# A Nanobody Against a Bacterial YjbH Domain-Containing Protein

The target, a bacterial YjbH domain-containing protein: MRILAMGLAVLLTTSAFADRLISIPIGRKLRYKEFRLEGSFEPYQHGLFESYFATGISTAFDLEVRSQRFEGDPGYTTFDLSYNFLSPIADLAPGISTGLLDVTNATDDGRLLYLAITLRKTYSTLDGDVPGDLHLGVTSGHRLQPFIGVSVPFSKNFRIIGEHNGFRLSGGVELGLGQGIATRFFFRGQQGFMSLRWTHSF

The starting nanobody: EVQLQESGGGLVQAGGSLRLSCAASGSISSFVLMGWYRQAPGKQREVVAVIFSGGIAKYVDSVKGRFTISRDNAKNTVYLQMNSLKPEDTAVYYCNVQGFFSGGEEEWGKGTLVTVSS

In silico complex, binder last:
């Protein structure tokens, strides 16, 4: 009974579960042994392809591996480590996370420390009540850079997402396909992307 | 590991009162957030009330003015005083805790049934 109740609570809280909105970190975590696979493709220019693997490596820590490739270029791979202080409870309590982006200094911008807060709100939709989020935070670099993001549901399977990471506006839509699978159509600055993501627990 | 034990559920007539308790035992940790959730038959589990270690309490609209959440930090115990009970309050009530420095680790109780008869 306890294991089943804990399992039910996990399932009820994982439907909008992500440790990254589009490119900003957020104040939520993946659960231990939960993972996300994601592929993003920029179809009209450059041939940019991005692969993501993220997993809850403990009750407190998430790891994300990101590989980015351009047609004809070797690309790069980064590792992000996140620590979650508090998980959000819709309408009542914030989520709070911190972490290191690009732990191995694989990019020119290098390693960044962040602090993120997620405020979760229940929206009434025709499909029932669905959570949406406001994300706020800062990254450390040469100067502190604030970021903001939103995820606004219109149904259980459709939401609009948007963010500003301090220098670039991004936004788009996410369509849930069931069984932890979603597709996204979004822009990052002037570049358009389509993506497929899969979230699952072992 | 932290174990949670709820008590105080039962059958009560509409307009009556019940007081739920949830004591945390096992590995002792300081909890930043304690709360109560409920799940009615055929419905999703929903939050009822939460209380922070500093004593700030928050409630969903459907129970404001009728329910009071409190905590005893020395005993790691959270309480829910439920007054003016209505048949729609019938559900299994679960307590939940989150520790701040344990990475948002959540623990859930087994649940206690509250039945409000008309």
């Amino acid at each position: 009974m306890r294991i089943l109740a804990m399992g039910l609570a996990v399932l009820l809280t994982t439907s909008a579960f992500a440790d990254r909105l589009i490119s900003i970190p957020i104040g939520r975590k993946l659960r231990y042994k939960e993972f996300r696979l994601e592929g993003s493709f920029e179809p009209y220019q450059h041939g940019l392809f991005e692969s993501y693997f993220a997993t809850g490596i403990s009750t407190a820590f998430d790891l994300e591996v990101r590989s980015q490739r351009f047609e004809g270029d070797p690309g790069y791979t980064t590792f992000d480590l996140s620590y979650n202080f508090l998980s959000p409870i819709a309408d009542l309590a914030p989520g709070i996370s911190t972490g290191l982006l690009d732990v191995t200094n694989a990019t020119d911008d290098g390693r960044l420390l962040y602090l993120a807060i997620t405020l979760r709100k229940t929206y009434s939709t025709l499909d029932g009540d669905v959570p949406g989020d406001l994300h706020l935070g800062v990254t450390s670099g040469h100067r502190l850079q604030p970021f903001i993001g939103v995820s606004v549901p219109f149904s259980k399977n459709f939401r609009i997402i948007g963010e500003h990471n301090g220098f670039r506006l991004s936004g788009g839509v996410e369509l849930g396909l069931g069984q932890g699978i979603a597709t996204r159509f979004f822009f990052r600055g002037q570049q358009g992307f389509m993506s497929l993501r899969w979230t699952h627990s072992f | 590991e932290v174990q949670l034990q709820e008590s105080g559920g039962g059958l009560v007539q509409a307009g009556g009162s019940l007081r739920l308790s949830c004591a945390a035992s096992g590995s002792i940790s300081s909890f930043v957030l304690m709360g109560w959730y409920r799940q009615a038959p055929g419905k999703q589990r929903e939050v009822v009330a939460v209380i922070f270690s500093g004593g700030i309490a928050k409630y969903v609209d459907s129970v404001k003015g009728r329910f009071t959440i409190s905590r005893d930090n020395a005993k790691n115990t959270v309480y829910l005083q439920m007054n003016s009970l209505k048949p729609e309050d019938t559900a299994v009530y679960y307590c939940n805790v989150q520790g701040f420095f344990s990475g948002g680790e959540e623990e859930w109780g087994k649940g206690t049934l509250v039945t409000v008869s008309s």

The site combines target strand residues, including Tyr83, Asn84, Phe85 and Leu86, with a following loop that carries Ser87, Ile89, Asp91 and Leu92. Other target loops supply Lys29, Arg31, Tyr32, Thr59 and Ala60. The nanobody's third binding loop, CDR3, lies against the strand, while CDR1, CDR2 and the framework meet the loop after it.

Numbering runs sequentially along each chain, without an antibody scheme, and every edit is in the binder. All structures and effects on binding here come from computation, and none has been measured.

## CDR3 and CDR2 along the strand and loop

What happens with Phe101Pro, at a residue whose backbone hydrogen-bonds to target Tyr83? The modelled interaction gets weaker, and no reliable pose emerges. Proline restricts the backbone and lacks an amide hydrogen, which may disturb the loop's shape. The starting sequence remains the working design.

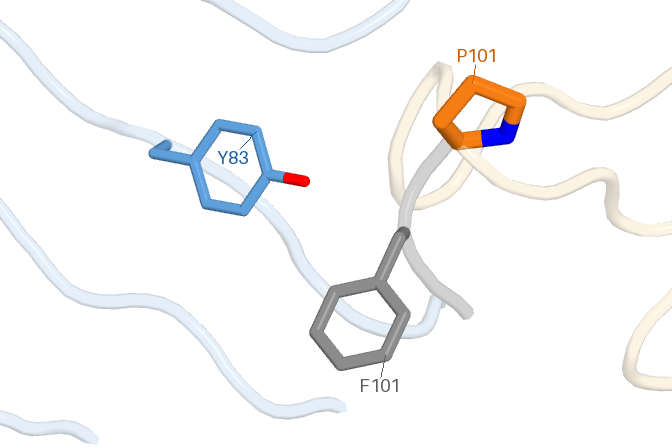
Phe101Pro beside target Tyr83, with the old side chain gray, the new one orange and target residues blue. Here and below, any dashes link polar atoms that lie close in one sampled model; the text follows the consensus of the predictions, so the two can differ.

How about Phe101Ile/Gly103Asp/Gly104Phe? Besides the bond from binder Phe101, Gly103 grazes target Thr59, Ala60 and Tyr83 through Phe85, and Gly104 pairs its backbone with that of target Asn84. This candidate is predicted to bind worse and cannot be placed with confidence. Side chains may crowd the space where the glycines sit, though no edit is tested alone.

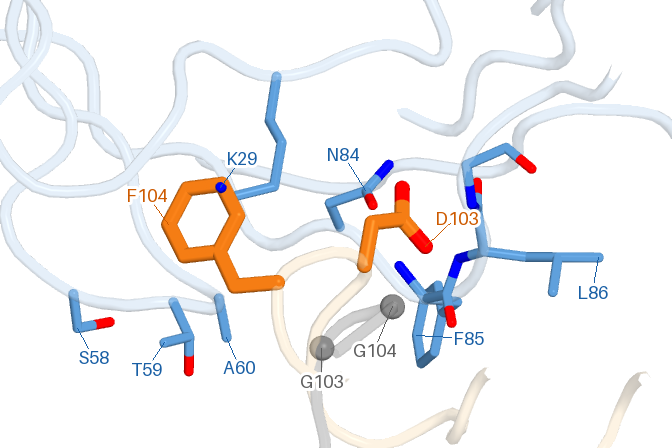
Gly103Asp/Gly104Phe overlaid on the earlier pose, near target Thr59, Ala60 and Asn84.

Binder Lys58 rests against target Leu92, Phe100 against target Phe85, and Gln98 against target Leu86 and Ser87, with a hydrogen bond to the latter's backbone. What does Lys58Leu/Gln98Arg/Phe100Pro do? It weakens the modelled interaction and leaves the pose uncertain. With several contact residues replaced together, the cause stays open.

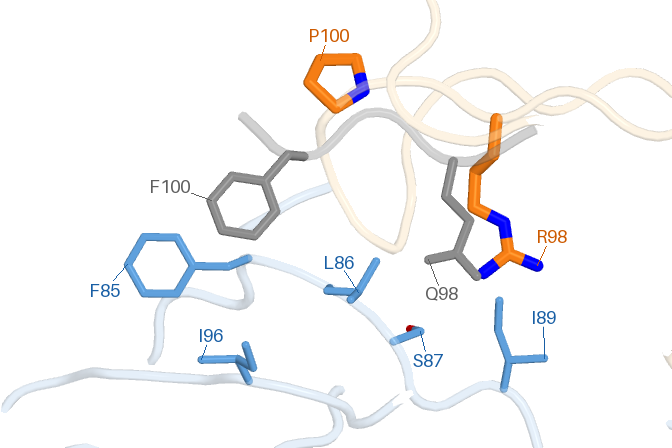
Gln98Arg/Phe100Pro with target Phe85, Leu86 and Ser87.

What of Ser53Asn/Lys58Arg/Phe100Leu, which changes those same partners of target Leu92 and Phe85, plus a serine with no lasting contact? The modelled interaction gets stronger, and this becomes the working design. Binder Arg58 still lies against target Leu92 and adds hydrogen bonds to the backbones of Asp91 and Leu92, while binder Leu100 bonds through its backbone to target Tyr83. Arginine's broad, donor-rich tip plausibly suits an exposed loop backbone, but the gain belongs to the edits as a group.

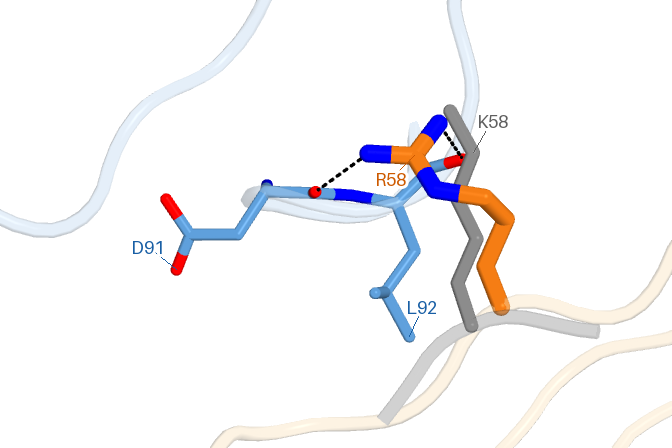
Lys58Arg beside target Asp91 and Leu92.

## CDR3 around target Lys29, Thr59 and Tyr83

Binder Val50 contacts target Leu92, and Gly103 skims the strand and target Thr59 and Ala60. Binder Glu105 now forms a salt bridge with target Lys29, leans on Arg31 and Thr59, and bonds to the backbone of Tyr32. How does Val50Tyr/Gly103Leu/Glu105Met fare? It is predicted to bind far worse, with no dependable pose. Added bulk and lost charge are both possible causes.

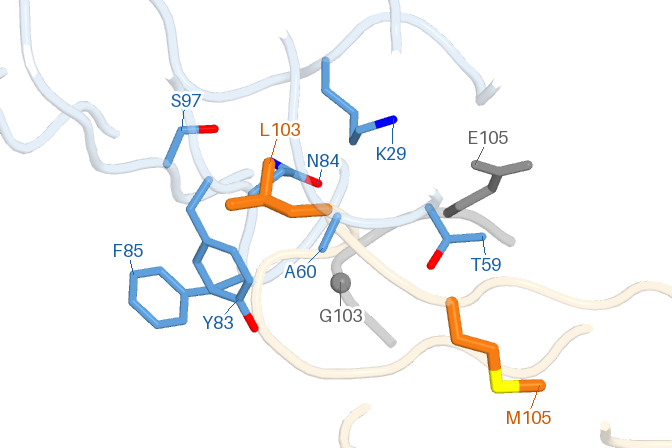
Gly103Leu/Glu105Met overlaid on the earlier pose, near target Lys29, Thr59 and Asn84.

And Glu105Tyr alone, replacing the partner of target Lys29? The modelled interaction gets much weaker, and the nanobody finds no settled position. A bulky neutral ring probably fits poorly where glutamate makes its polar contacts.

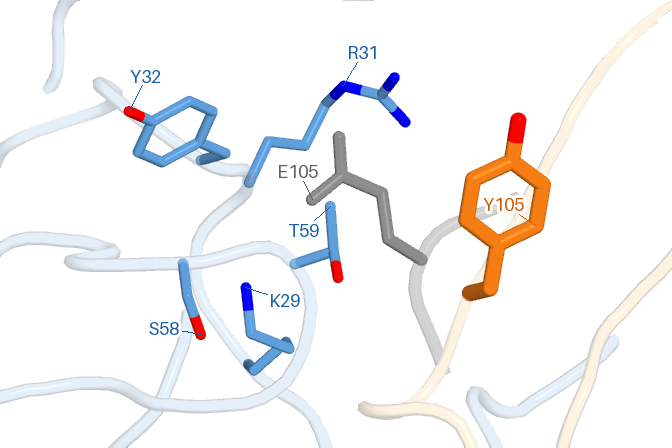
Glu105Tyr overlaid on the earlier pose, with target Lys29, Arg31 and Tyr32.

Binder Phe101 only brushes target Tyr83 at this stage, so what follows from Phe101Tyr? The candidate is predicted to bind far worse, and its pose is unresolved. So light a contact does not explain why one added hydroxyl matters this much.

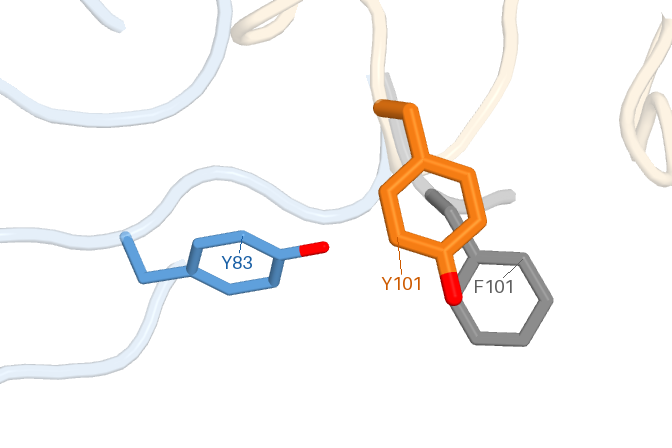
Phe101Tyr overlaid on the earlier pose, beside target Tyr83.

What comes of Gln98Arg/Gly99Lys/Ser102Ala? Binder Gln98 holds target Leu86 and Ser87, Gly99 has no regular partner, and the Ser102 backbone bonds to target Thr59. The modelled interaction weakens as the pose shifts. Binder Arg98 keeps target Leu86 but loses the Ser87 bond, Lys99 grazes target Phe85, and Ala102 merely brushes target Tyr83. The lost hydrogen bonds may outweigh new packing of binder Leu100 and Phe101 against target Phe85.

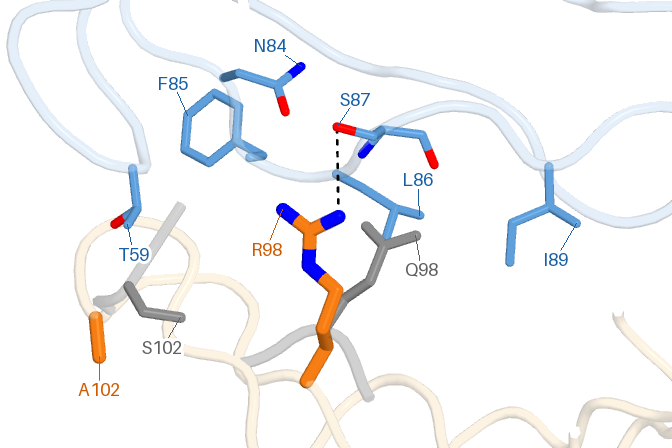
Gln98Arg/Ser102Ala with target Thr59, Leu86 and Ser87.

Where does Ser102Thr lead, adding a methyl group to the residue bonded to target Thr59? This candidate is predicted to bind better and takes over as the working design. Yet binder Thr102 touches target Thr59 only lightly, and binder Arg58 loses its bond to target Asp91. The contacts do not account for the gain, although threonine's branching might help shape the loop.

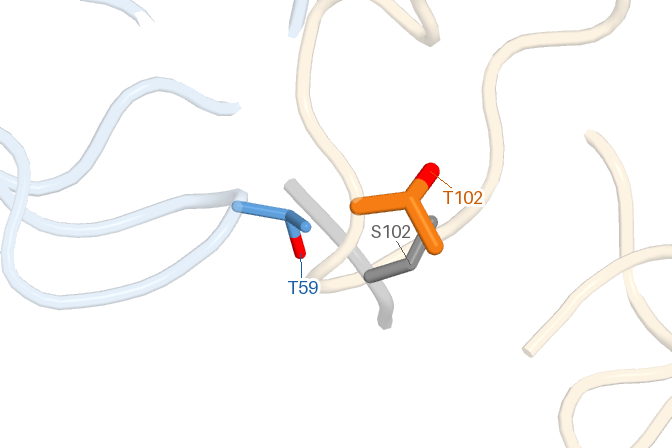
Ser102Thr beside target Thr59.

Binder Leu100 now makes glancing contact with target Tyr83 and Phe85. What does Leu100Arg bring? The modelled interaction becomes far weaker, without a trustworthy pose. A long, charged side chain may suit this aromatic surface less well than compact, nonpolar leucine.

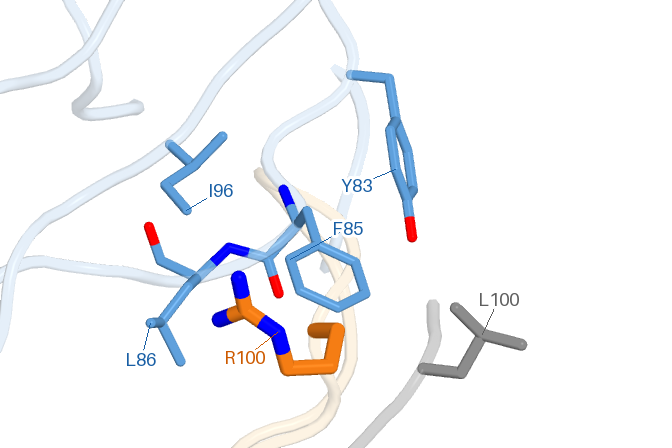
Leu100Arg overlaid on the earlier pose, near target Tyr83 and Phe85.

How about Gln98Arg/Thr102Ala, replacing the glutamine bonded to target Ser87 and the threonine near target Thr59? The candidate is predicted to bind much worse, and its placement is unclear. Every candidate with Gln98Arg has lost ground, perhaps because arginine cannot reproduce glutamine's bond, but other edits always accompany it.

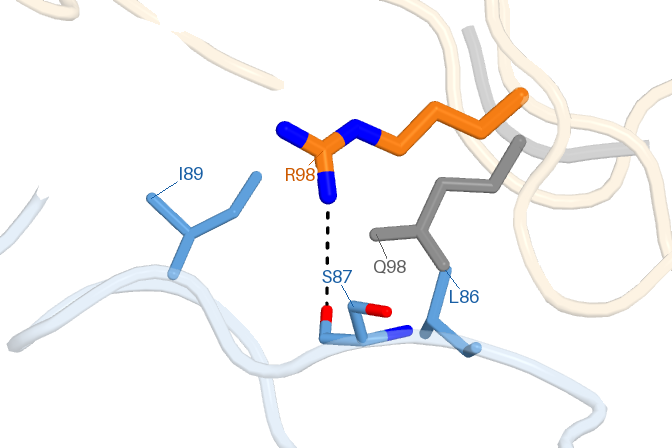
Gln98Arg with target Leu86, Ser87 and Ile89.

What if Leu100Tyr puts a ring where leucine skims target Tyr83 and Phe85? The modelled interaction gets far weaker, and no convincing pose appears. Like arginine, tyrosine is larger and more polar than leucine, and either property could be responsible.

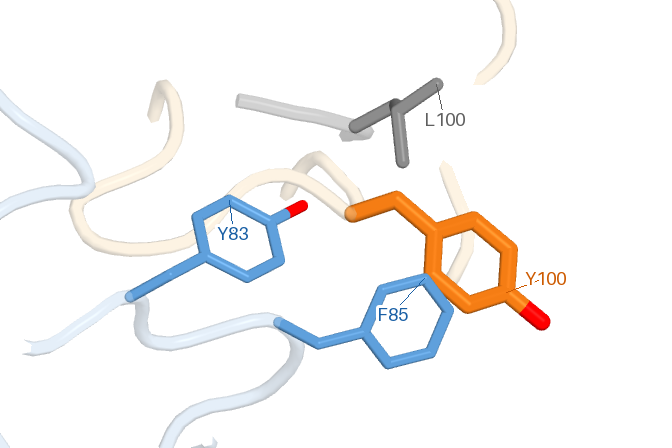
Leu100Tyr overlaid on the earlier pose, beside target Tyr83 and Phe85.

## The binding loops around target Phe85 and Leu86

Binder Val32 grazes target Leu86, Leu33 nestles against target Leu86 and Ile89, and Thr102 brushes target Thr59. What does Val32Thr/Leu33Ser/Thr102Val do? It is predicted to bind far worse and cannot be positioned reliably. A more polar CDR1 may give up hydrophobic packing, though losing the hydroxyl of binder Thr102 could also contribute.

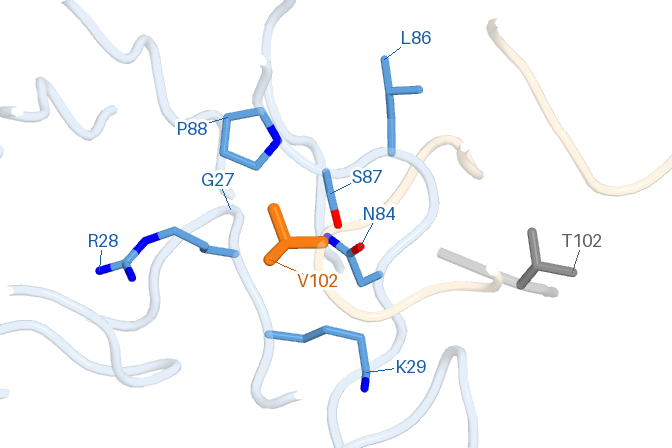
Thr102Val overlaid on the earlier pose, with target Lys29, Asn84 and Leu86.

What about Val32Ile/Glu105Gln, given that the valine just reaches target Leu86 and the glutamate no longer has a steady partner? The modelled interaction strengthens, and both edits enter the working design. Binder Ile32 settles against target Phe85, while Gln105 makes no lasting contact. The backbones of binder Thr102 and Glu106 gain bonds to target Thr59 and Arg31, respectively. Meanwhile binder Gln98 loses its packing with target Leu86, and binder Phe101 a backbone bond to target Thr59. Isoleucine's extra reach is a plausible explanation, but neither edit is isolated.

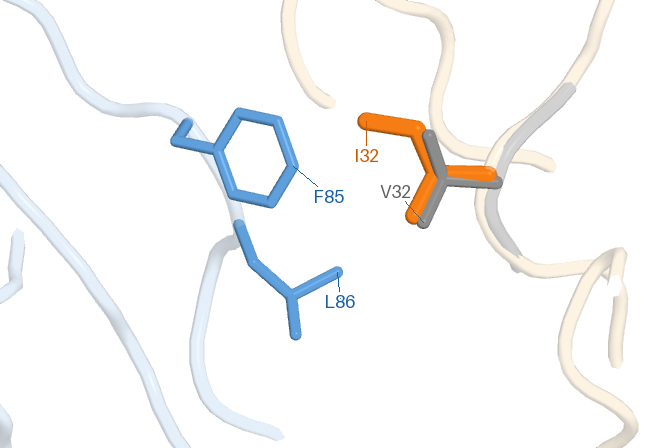
Val32Ile with target Phe85 and Leu86.

Binder Ile32 and Leu100 now both rest on target Phe85. How does Ile32Leu/Leu100Trp compare? It is predicted to bind much worse. Binder Trp100 still meets target Phe85 and Gln98 regains target Leu86, but binder Leu32 scarcely reaches the Phe85 ring. Since both replacements are hydrophobic, shape seems to matter here.

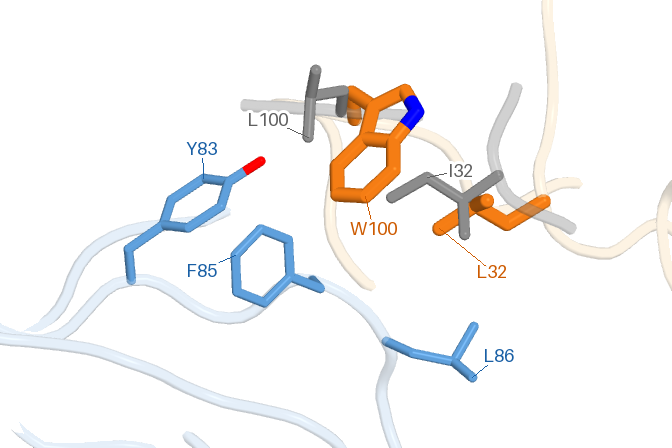
Ile32Leu/Leu100Trp with target Tyr83, Phe85 and Leu86.

What follows from Ile32Asp/Phe101Val/Gly103Ser? The isoleucine contacts target Phe85, the phenylalanine's backbone bonds to target Tyr83, and the glycine skims target Thr59, Ala60 and Asn84. The modelled interaction gets far weaker, leaving no clear pose. A charge beside target Phe85 could be costly, as could reshaping CDR3.

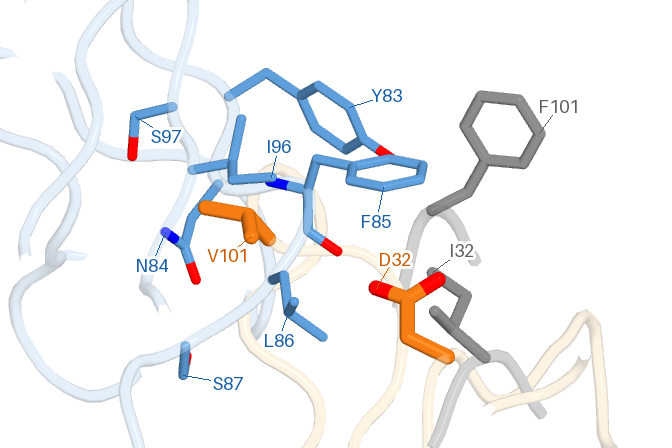
Ile32Asp/Phe101Val overlaid on the earlier pose, near target Tyr83 and Phe85.

Binder Tyr59 brushes target Leu92, the Thr102 backbone bonds to target Thr59, and Gly103 keeps its light contacts. What happens with Tyr59Phe/Thr102Tyr/Gly103Ala? The candidate is predicted to bind far worse, in a shifted pose. Binder Phe59 still brushes target Leu92, the Tyr102 backbone bonds to target Tyr83, and Ala103 grazes target Thr59. Binder Gln98 regains target Leu86, but Ile32 loses its packing with target Phe85 and Glu106 its hold on target Arg31. Extra bulk in CDR3 may displace the loop.

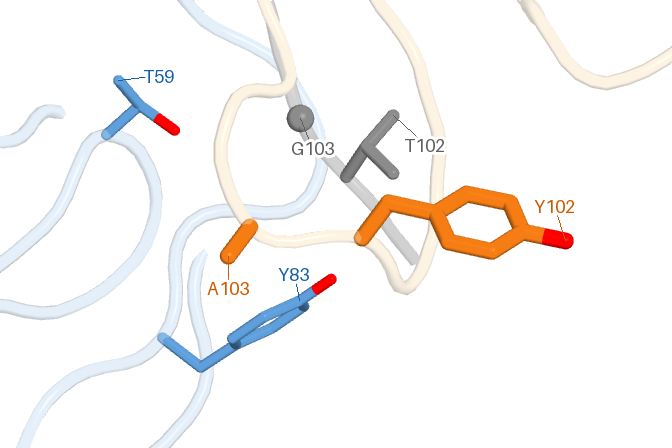
Thr102Tyr/Gly103Ala near target Thr59 and Tyr83, with the earlier binder overlaid on the new pose.

## The whole interface

The best design carries Val32Ile/Ser53Asn/Lys58Arg/Phe100Leu/Ser102Thr/Glu105Gln. It is predicted to bind far better than the start, and its interface is modelled with moderate confidence.

Its sequence: EVQLQESGGGLVQAGGSLRLSCAASGSISSFILMGWYRQAPGKQREVVAVIFNGGIARYVDSVKGRFTISRDNAKNTVYLQMNSLKPEDTAVYYCNVQGLFTGGQEEWGKGTLVTVSS

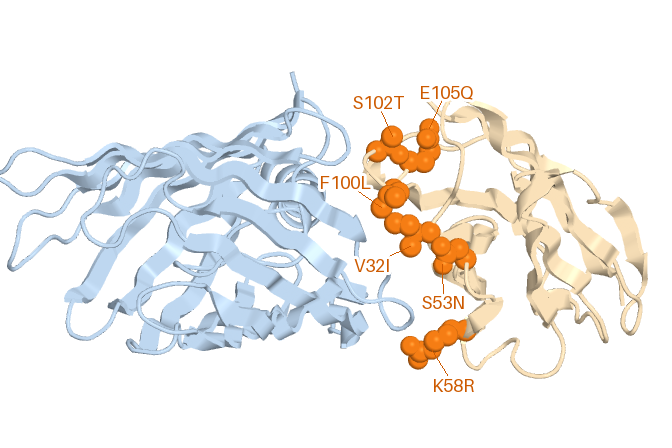
The final complex, with the target pale blue, the binder pale orange and side chains that differ from the start as orange spheres.

What, then, does this target want? The predictions favor medium-sized aliphatic side chains on its hydrophobic surface: binder Ile32 and Leu100 on target Phe85, and binder Leu33 on target Leu86 and Ile89. Binder Val47, Val50 and Val60 gather around target Leu92.

They also favor side chains that bond to the target's loop backbone, with binder Arg58 reaching target Leu92 and binder Gln98 reaching target Ser87. CDR3 uses its own backbone too, linking binder Phe101, Thr102 and Glu106 to target Tyr83, Thr59 and Arg31, respectively.

In the binder, single edits support threonine at 102 and argue against arginine or tyrosine at 100, proline or tyrosine at 101, and tyrosine at 105, where glutamine is accommodated. Less certainly, because the edits come in groups, the predictions favor keeping glycine at 103 and 104 and avoiding polar residues at 32 and 33 or arginine at 98.